Side-chain swaps in a minibinder against a hemerythrin-like protein

The target was a hemerythrin-like domain-containing protein from Bacteroidota.

Target sequence: MALKRDEALQPLSRQHHQGLLVSLFLSNGLKKGVASKPMRDFILQFWQDDLLKHFEAEEQVLVPFAKPYAILEPLITRMLLEHQQIVLLINRINNEARAEQLETIKEFADKLEQHIRFEERELFEQMQISLSAEDMSVLNFAFSAQTEKDFCVRYPDKFWE

Starting binder sequence: MTKAEKLLDEQVKELSEFAKEHGLDYWDENRLRYKFEIAAEGMSEEEAIKRYEKLFKMFSKVFAKKANQ

Predicted starting complex, target first:
């Protein structure tokens, strides 16, 4: 059953779909016994190309729209905490010795999936209930002319296959 | 500075000053600039100016409504 997502949030939800694919492909690589290096390189490129901008948009735009609504405060607090946790995992993957990277990759894949599902099922659902139609019209990312690119489709080393 | 950059600076400053005056200062200059810039990303200067003008009107309406609540 498909969730109805307000037009204003659809661009972020499309980016979440790419994040879920990233998590799935990492899980598949781990299950197949893929070495840590190709999966580490995949994570770092995803962060650089897509995820950092995604977090910036959420932090710069969603936070001020949520501020007037007390019911949204704990959800925004959780989003910000989980963003920090994901960044810390990326830093660990970037700096750890090879022997430790597989466990950190698994933690990243699991955390990324859980975080995206939290945003879709709890944060975005509550924002759609709480924000006024006027808030949603200004929030609306559809004014962007950017065509979002499929990170996973474009990534050359398909280690998960 | 381009015409689009001058317009963006003027509009973001005006909106942020209004927000600060009316208890809406969680919309600071950086957040407003970010929202305007992503809305016009990849556009020509002429297209960006039109997008900024539309956003400015929309934010002004939302802010005025919230200031009266």
């Amino acid at each position: 059953m498909a969730l109805k997502r307000d037009e204003a949030l659809q661009p972020l939800s499309r980016q979440h779909h790419q994040g879920l694919l990233v998590s799935l492909f990492l899980s598949n690589g781990l299950k197949k016994g893929v070495a840590s290096k190709p999966m580490r390189d995949f994570i770092l490129q995803f962060w650089q190309d897509d995820l950092l901008k995604h977090f910036e948009a959420e932090e710069q735009v969603l936070v001020p729209f949520a501020k007037p609504y007390a019911i949204l405060e704990p959800l925004i607090t959780r989003m910000l905490l989980e963003h920090q946790q994901i960044v810390l995992l990326i830093n660990r993957i970037n700096n750890e010795a090879r022997a430790e990277q597989l466990e950190t990759i698994k933690e990243f894949a699991d955390k990324l999936e859980q975080h995206i599902r939290f945003e879709e099922r709890e944060l975005f659902e509550q924002m759609q209930i709480s924000l006024s139609a006027e808030d949603m019209s200004v929030l609306n990312f559809a004014f962007s002319a950017q065509t979002e690119k499929d990170f996973c489709v474009r990534y050359p080393d398909k280690f998960w296959e | 500075m381009t015409k689009a950059e001058k317009l963006l600076d003027e509009q973001v400053k005006e909106l942020s000053e209004f927000a600060k005056e009316h208890g809406l200062d969680y919309w600071d200059e950086n957040r407003l600039r970010y929202k305007f810039e992503i809305a016009a990303e990849g556009m020509s200067e002429e297209e960006a100016i039109k997008r900024y003008e539309k956003l400015f009107k929309m934010f002004s309406k939302v802010f005025a409504k919230k200031a009266n609540q």

Every verdict on binding here came from scoring the interface of a predicted structure, so both structures and outcomes were computed rather than measured.

The first variant changed Phe59 to Arg in the binder's third helix, and it ranked far lower than the starting design. Phe59 had rested against the target's Val138, and with arginine there the binder could not be placed with confidence. A charged group was probably a poor match for that nonpolar neighbour.

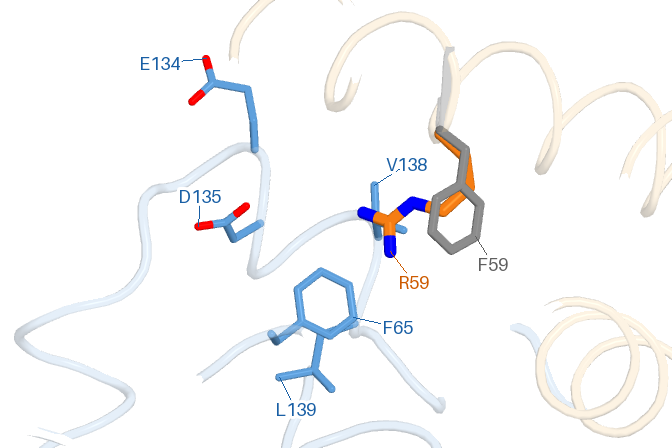
Phe59 to Arg, overlaid on the earlier pose, with the old side chain in gray, the new one in orange and target residues including Phe65, Val138 and Leu139 in blue. These views use one predicted model apiece and draw its polar contacts as dashes; the text counts only contacts that most of the models share.

Swapping Arg31 to Leu in the second helix was predicted to be very damaging. The arginine had lain against the target's Gln60 and Pro64, whereas leucine made no consistent contact and the binder adopted a different pose. That suggested Arg31 helped to position the binder.

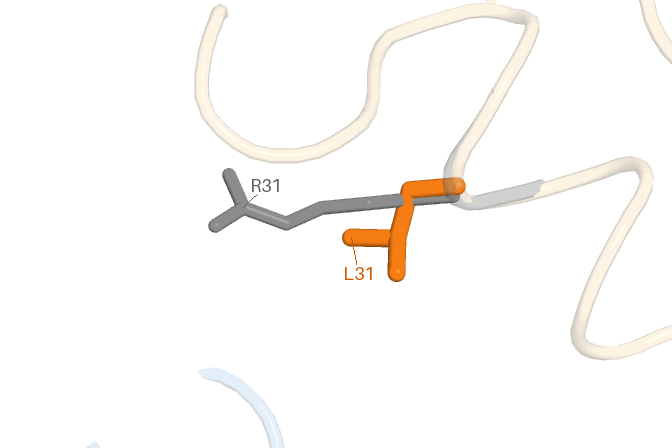
Arg31 to Leu, with the old binder laid onto the new pose and no target residue near enough to draw.

With Val62 to Trp in the third helix, the modelled interface improved. Valine had touched only the target's Glu134. Tryptophan also reached Phe65, Asp135 and Val138, and formed a hydrogen bond to Asp135. Its large ring can cover nonpolar surface while its NH serves an acidic partner, which probably suited this mixed patch. Although the binder lost Lys35's hydrogen bond to the target's Val138 backbone and Met58's contact with Ser137, this variant became the baseline, the design on which further swaps were made.

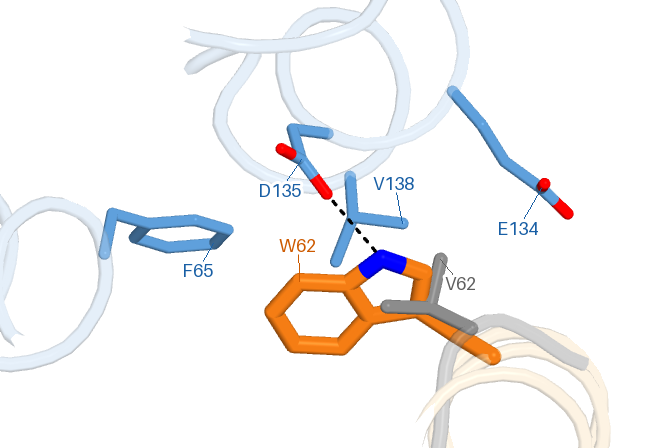
Val62 to Trp beside the target's Phe65, Glu134, Asp135 and Val138.

At the same position, Trp62 to Ile ranked far worse than the baseline. No reliable pose emerged. Isoleucine is hydrophobic, but it has neither the ring's reach nor a donor for the target's Asp135, so greasiness alone seemed insufficient. Trp62 stayed.

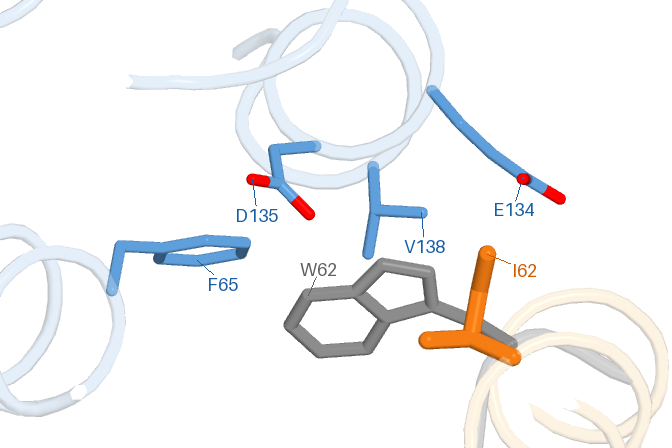
Trp62 to Ile, overlaid on the earlier pose, with the target's Phe65, Glu134, Asp135 and Val138.

Changing the binder's Arg31 to Met made the modelled interface deteriorate sharply. In this baseline arginine touched only the target's Pro64, while methionine touched both Gln60 and Pro64, so the contacts did not explain the drop. Together with the leucine result, it hinted that arginine's charged, polar tip mattered.

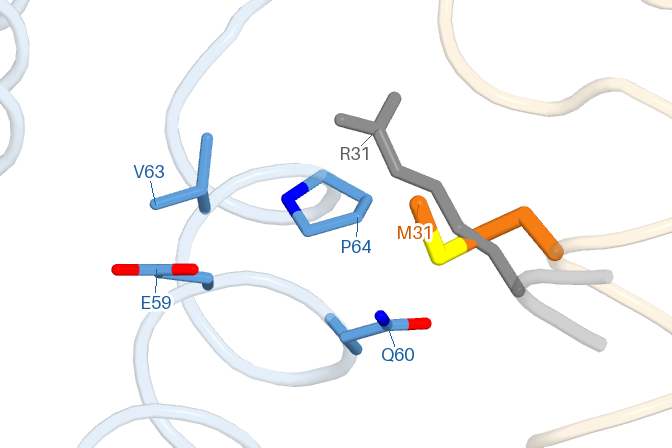
Arg31 to Met near the target's Glu59, Gln60, Val63 and Pro64.

Tyr26 to Phe, in the loop before the binder's second helix, ranked lower. Both rings lay against the target's Pro64, Lys67 and Pro68, and the binder's Lys35 even regained its hydrogen bond to the Val138 backbone. The swap removed only a hydroxyl, and the contacts gave no clear reason for its cost.

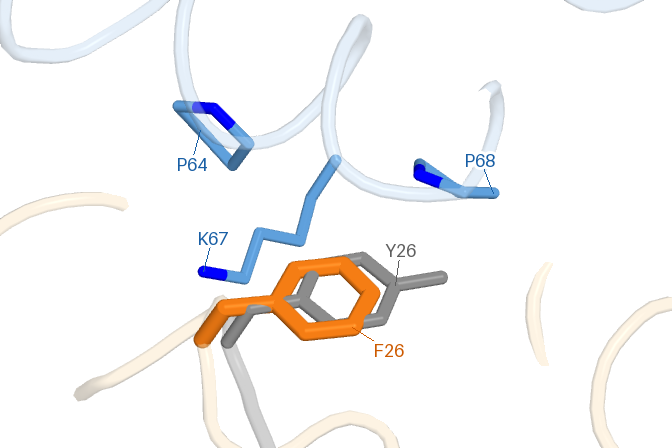
Tyr26 to Phe alongside the target's Pro64, Lys67 and Pro68.

Tyr26 to Leu was predicted to be tolerated, ranking about level with the baseline. The smaller side chain kept the target's Pro64 and Lys67 but lost Pro68. Meanwhile the binder's Arg31 gained hydrogen bonds to the target backbone at Glu59 and Gln60, which may have compensated. The swap was not carried forward.

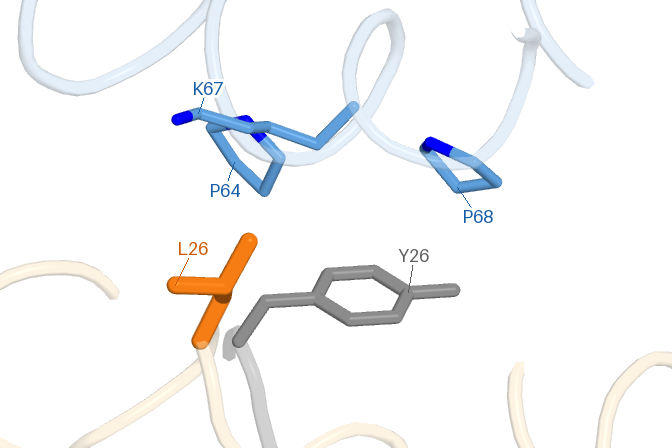
Tyr26 to Leu with the target's Pro64, Lys67 and Pro68.

In the second helix, Tyr34 to Glu was expected to reduce affinity greatly. Tyrosine had spanned the target's Glu56, Ala57, Gln60 and Val61 and hydrogen-bonded to the Ala57 backbone. The variant had no dependable placement, plausibly because it gave up that broad ring and brought a negative charge near Glu56.

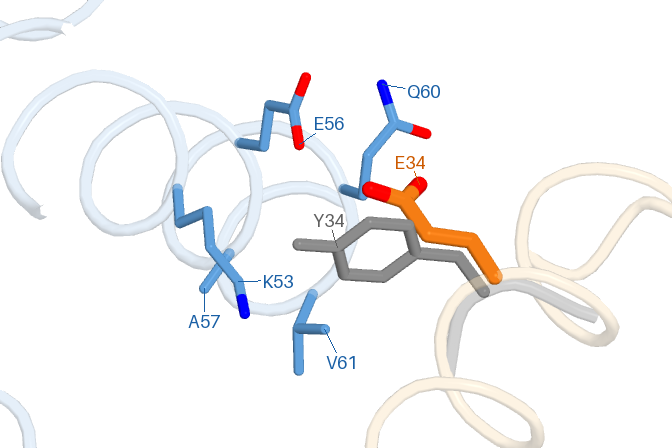
Tyr34 to Glu, overlaid on the earlier pose, with the target's Lys53, Glu56, Ala57, Gln60 and Val61.

A variant carrying Arg51 to Leu in the third helix ranked far lower. Arg51 had no persistent contact with the target at this stage, yet the prediction became uncertain about where the binder sat. An effect on the binder's own structure was possible, but no lost contact accounted for the result.

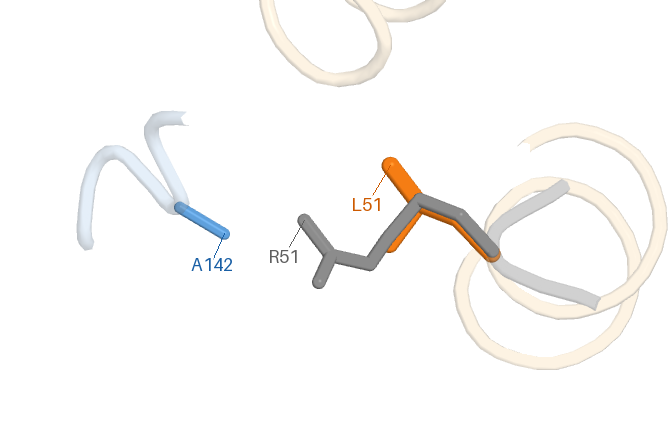
Arg51 to Leu, overlaid on the earlier pose, near the target's Ala142.

Back in the second helix, Tyr34 to Gln was predicted to be severely damaging. As with glutamate, the binder found no convincing pose. Glutamine is neutral, so charge repulsion could not explain both results. The likelier common cause was losing the ring that lay along the target helix, along with its hydrogen bond to Ala57.

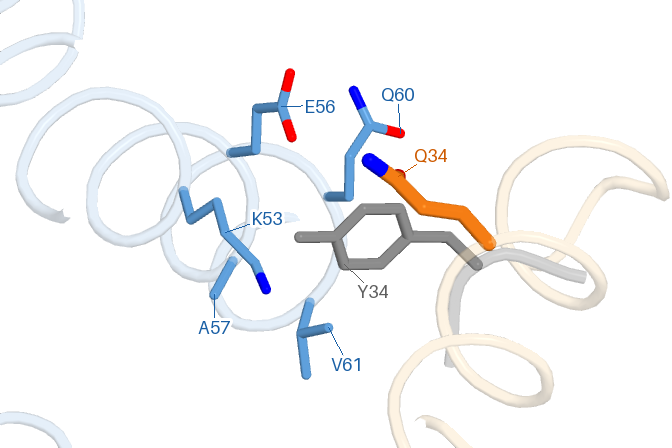
Tyr34 to Gln, overlaid on the earlier pose, with the target's Lys53, Glu56, Ala57, Gln60 and Val61.

Near the end of the third helix, Lys66 to Tyr ranked much worse. Lysine had made a salt bridge with the target's Asp135 and a hydrogen bond to Tyr69. The new tyrosine instead met the target's Pro64 and Lys67, with the binder in a different pose. The charge pair had probably helped hold this end of the helix in place.

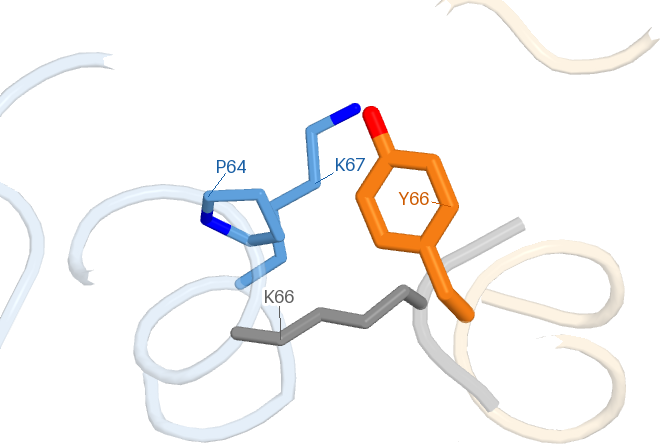
Lys66 to Tyr, with the old binder laid onto the new pose, near the target's Pro64 and Lys67.

Phe59 to Met in the third helix was predicted to be advantageous. Methionine only grazed the target's Val138, where phenylalanine had packed against it, but the binder's Lys35 now touched Val138 and hydrogen-bonded to its backbone. The benefit may have been indirect, with a slimmer, flexible side chain letting its neighbours settle while staying nonpolar, unlike the earlier arginine. Met59 joined Trp62 in the baseline.

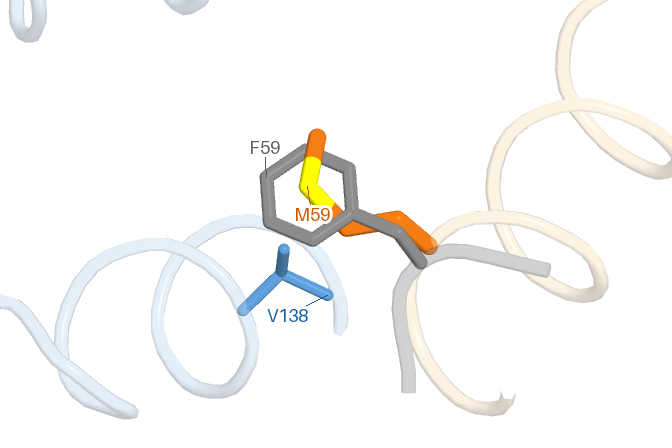
Phe59 to Met next to the target's Val138.

With Tyr26 to Met in the binder's loop, the modelled interface deteriorated markedly. Methionine kept the target's Pro64 and Lys67 but not Pro68, and the binder's Arg31 lost a contact with Val63. Leucine had given up Pro68 without penalty in an earlier baseline, so that loss alone was not a sufficient explanation.

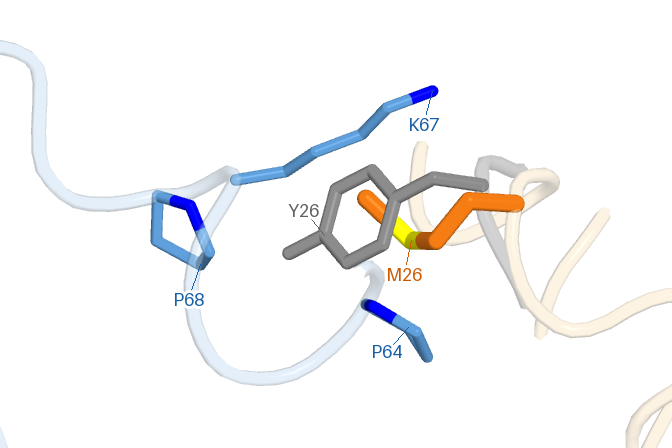
Tyr26 to Met beside the target's Pro64, Lys67 and Pro68.

Arg51 to Met in the third helix was expected to reduce affinity. By now Arg51 lay against the target's Phe141, and methionine did too. The losses came elsewhere, as the binder's Lys35 stopped packing against Val138 and its Ile38 parted from Phe143, perhaps reflecting a small shift across the interface.

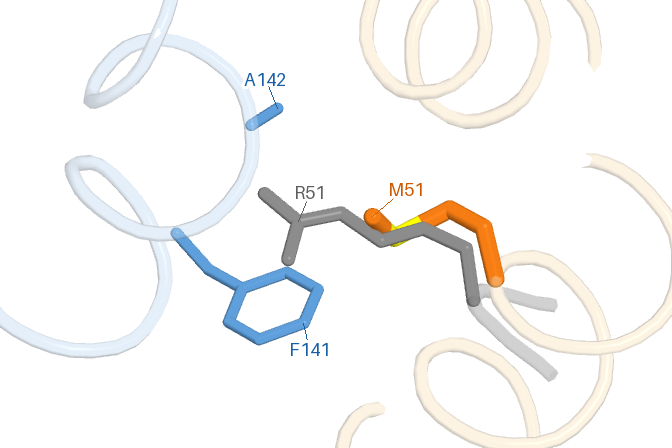
Arg51 to Met near the target's Phe141 and Ala142.

Lys35 to Ile in the second helix ranked far higher. Lysine had touched the target's Phe65 and Val138 and hydrogen-bonded to the Val138 backbone. Isoleucine kept Phe65 and exchanged Val138 for Val61 and Ala142. A branched hydrocarbon probably fitted these nonpolar surroundings better than a charged amine, which is costly to shield from water. The gain came despite the lost hydrogen bond, and despite the binder's Arg31 leaving Val63 and its Lys66 no longer bonding to Tyr69. Ile35 was carried into the baseline.

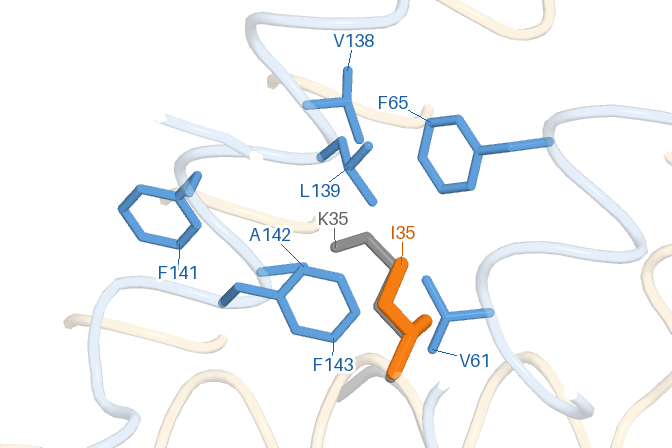
Lys35 to Ile among target residues including Val61, Phe65, Val138 and Ala142.

Arg51 to Pro in the third helix left the ranking essentially unchanged. In this baseline arginine lay against the target's Phe141 and hydrogen-bonded to its backbone and to Ser144, while proline kept only the packing. Elsewhere, the binder's Arg31, Met58 and Lys66 gained contacts with the target's Glu59, Ser137 and Tyr69, respectively, while its Ala39 lost Ala142 and its Trp62 stopped packing against Glu134 and Asp135. These changes may have cancelled out, though they did not explain why proline, usually awkward in a helix, was tolerated when leucine and methionine in earlier baselines were not. Arg51 was retained.

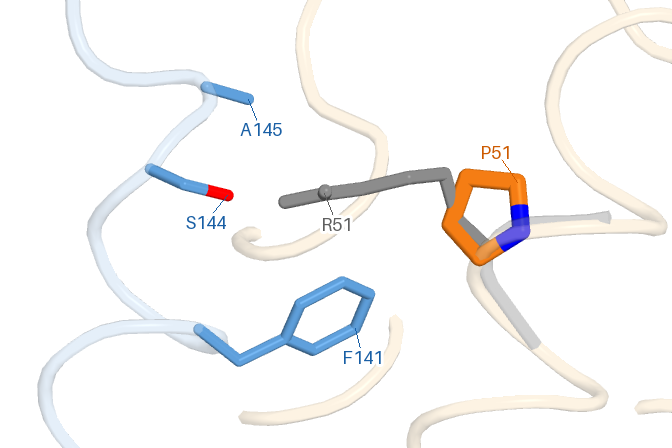
Arg51 to Pro with the target's Phe141, Ser144 and Ala145.

Glu14 to Ala in the first helix was predicted to be neutral. Neither side chain made lasting contact with the target, which probably explained the indifference, and the baseline kept Glu14.

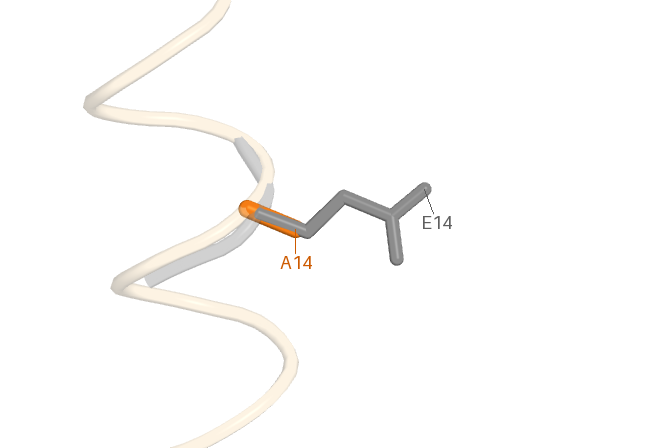
Glu14 to Ala, with no target residue close enough to show.

The best design overall combined Val62 to Trp, Phe59 to Met and Lys35 to Ile. It ranked far above the start, and its interface was predicted with confidence.

Final binder sequence: MTKAEKLLDEQVKELSEFAKEHGLDYWDENRLRYIFEIAAEGMSEEEAIKRYEKLFKMMSKWFAKKANQ

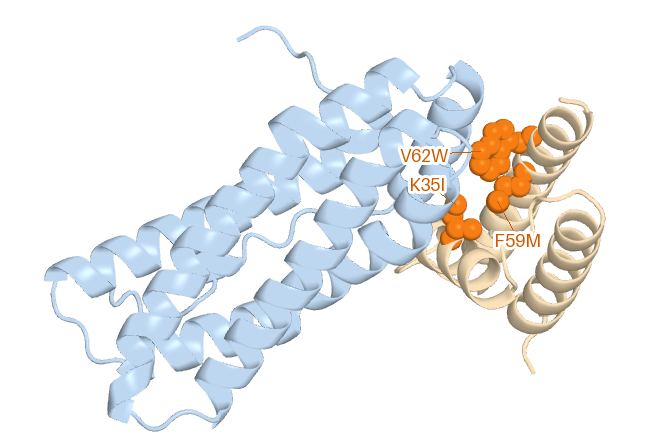
The whole final complex, with the target in pale blue, the binder in pale orange and the side chains that differ from the start as orange spheres.

For this target, the predictions favored a nonpolar centre with polar partners around it. On the binder, that meant a branched hydrophobic residue at position 35 against the target's Val61, Phe65 and Ala142, and tryptophan at 62 to cover Phe65 and Val138 while bonding to Asp135. Tyrosine was preferred at 34, along the target helix from Glu56 to Val61, and flexible, uncharged methionine at 59. The binder's Arg31 near Pro64, Lys66 paired with Asp135 and Arg51 at Phe141 were all worth keeping, as was Tyr26 by Pro64, Lys67 and Pro68, although leucine at 26 and proline at 51 were tolerated. The final model also placed the binder's Lys54, Leu55 and Met58 against the target's Phe141, with salt bridges from the binder's Glu41 and Lys65 to Lys53 and Glu134, but no swap tested these.

The predictions disfavored arginine at binder position 59, glutamate or glutamine at 34, isoleucine at 62, tyrosine at 66, phenylalanine or methionine at 26, and leucine or methionine at 31 or 51. Trading a positive charge for a hydrophobic side chain helped only at position 35, where it faced the target's nonpolar patch.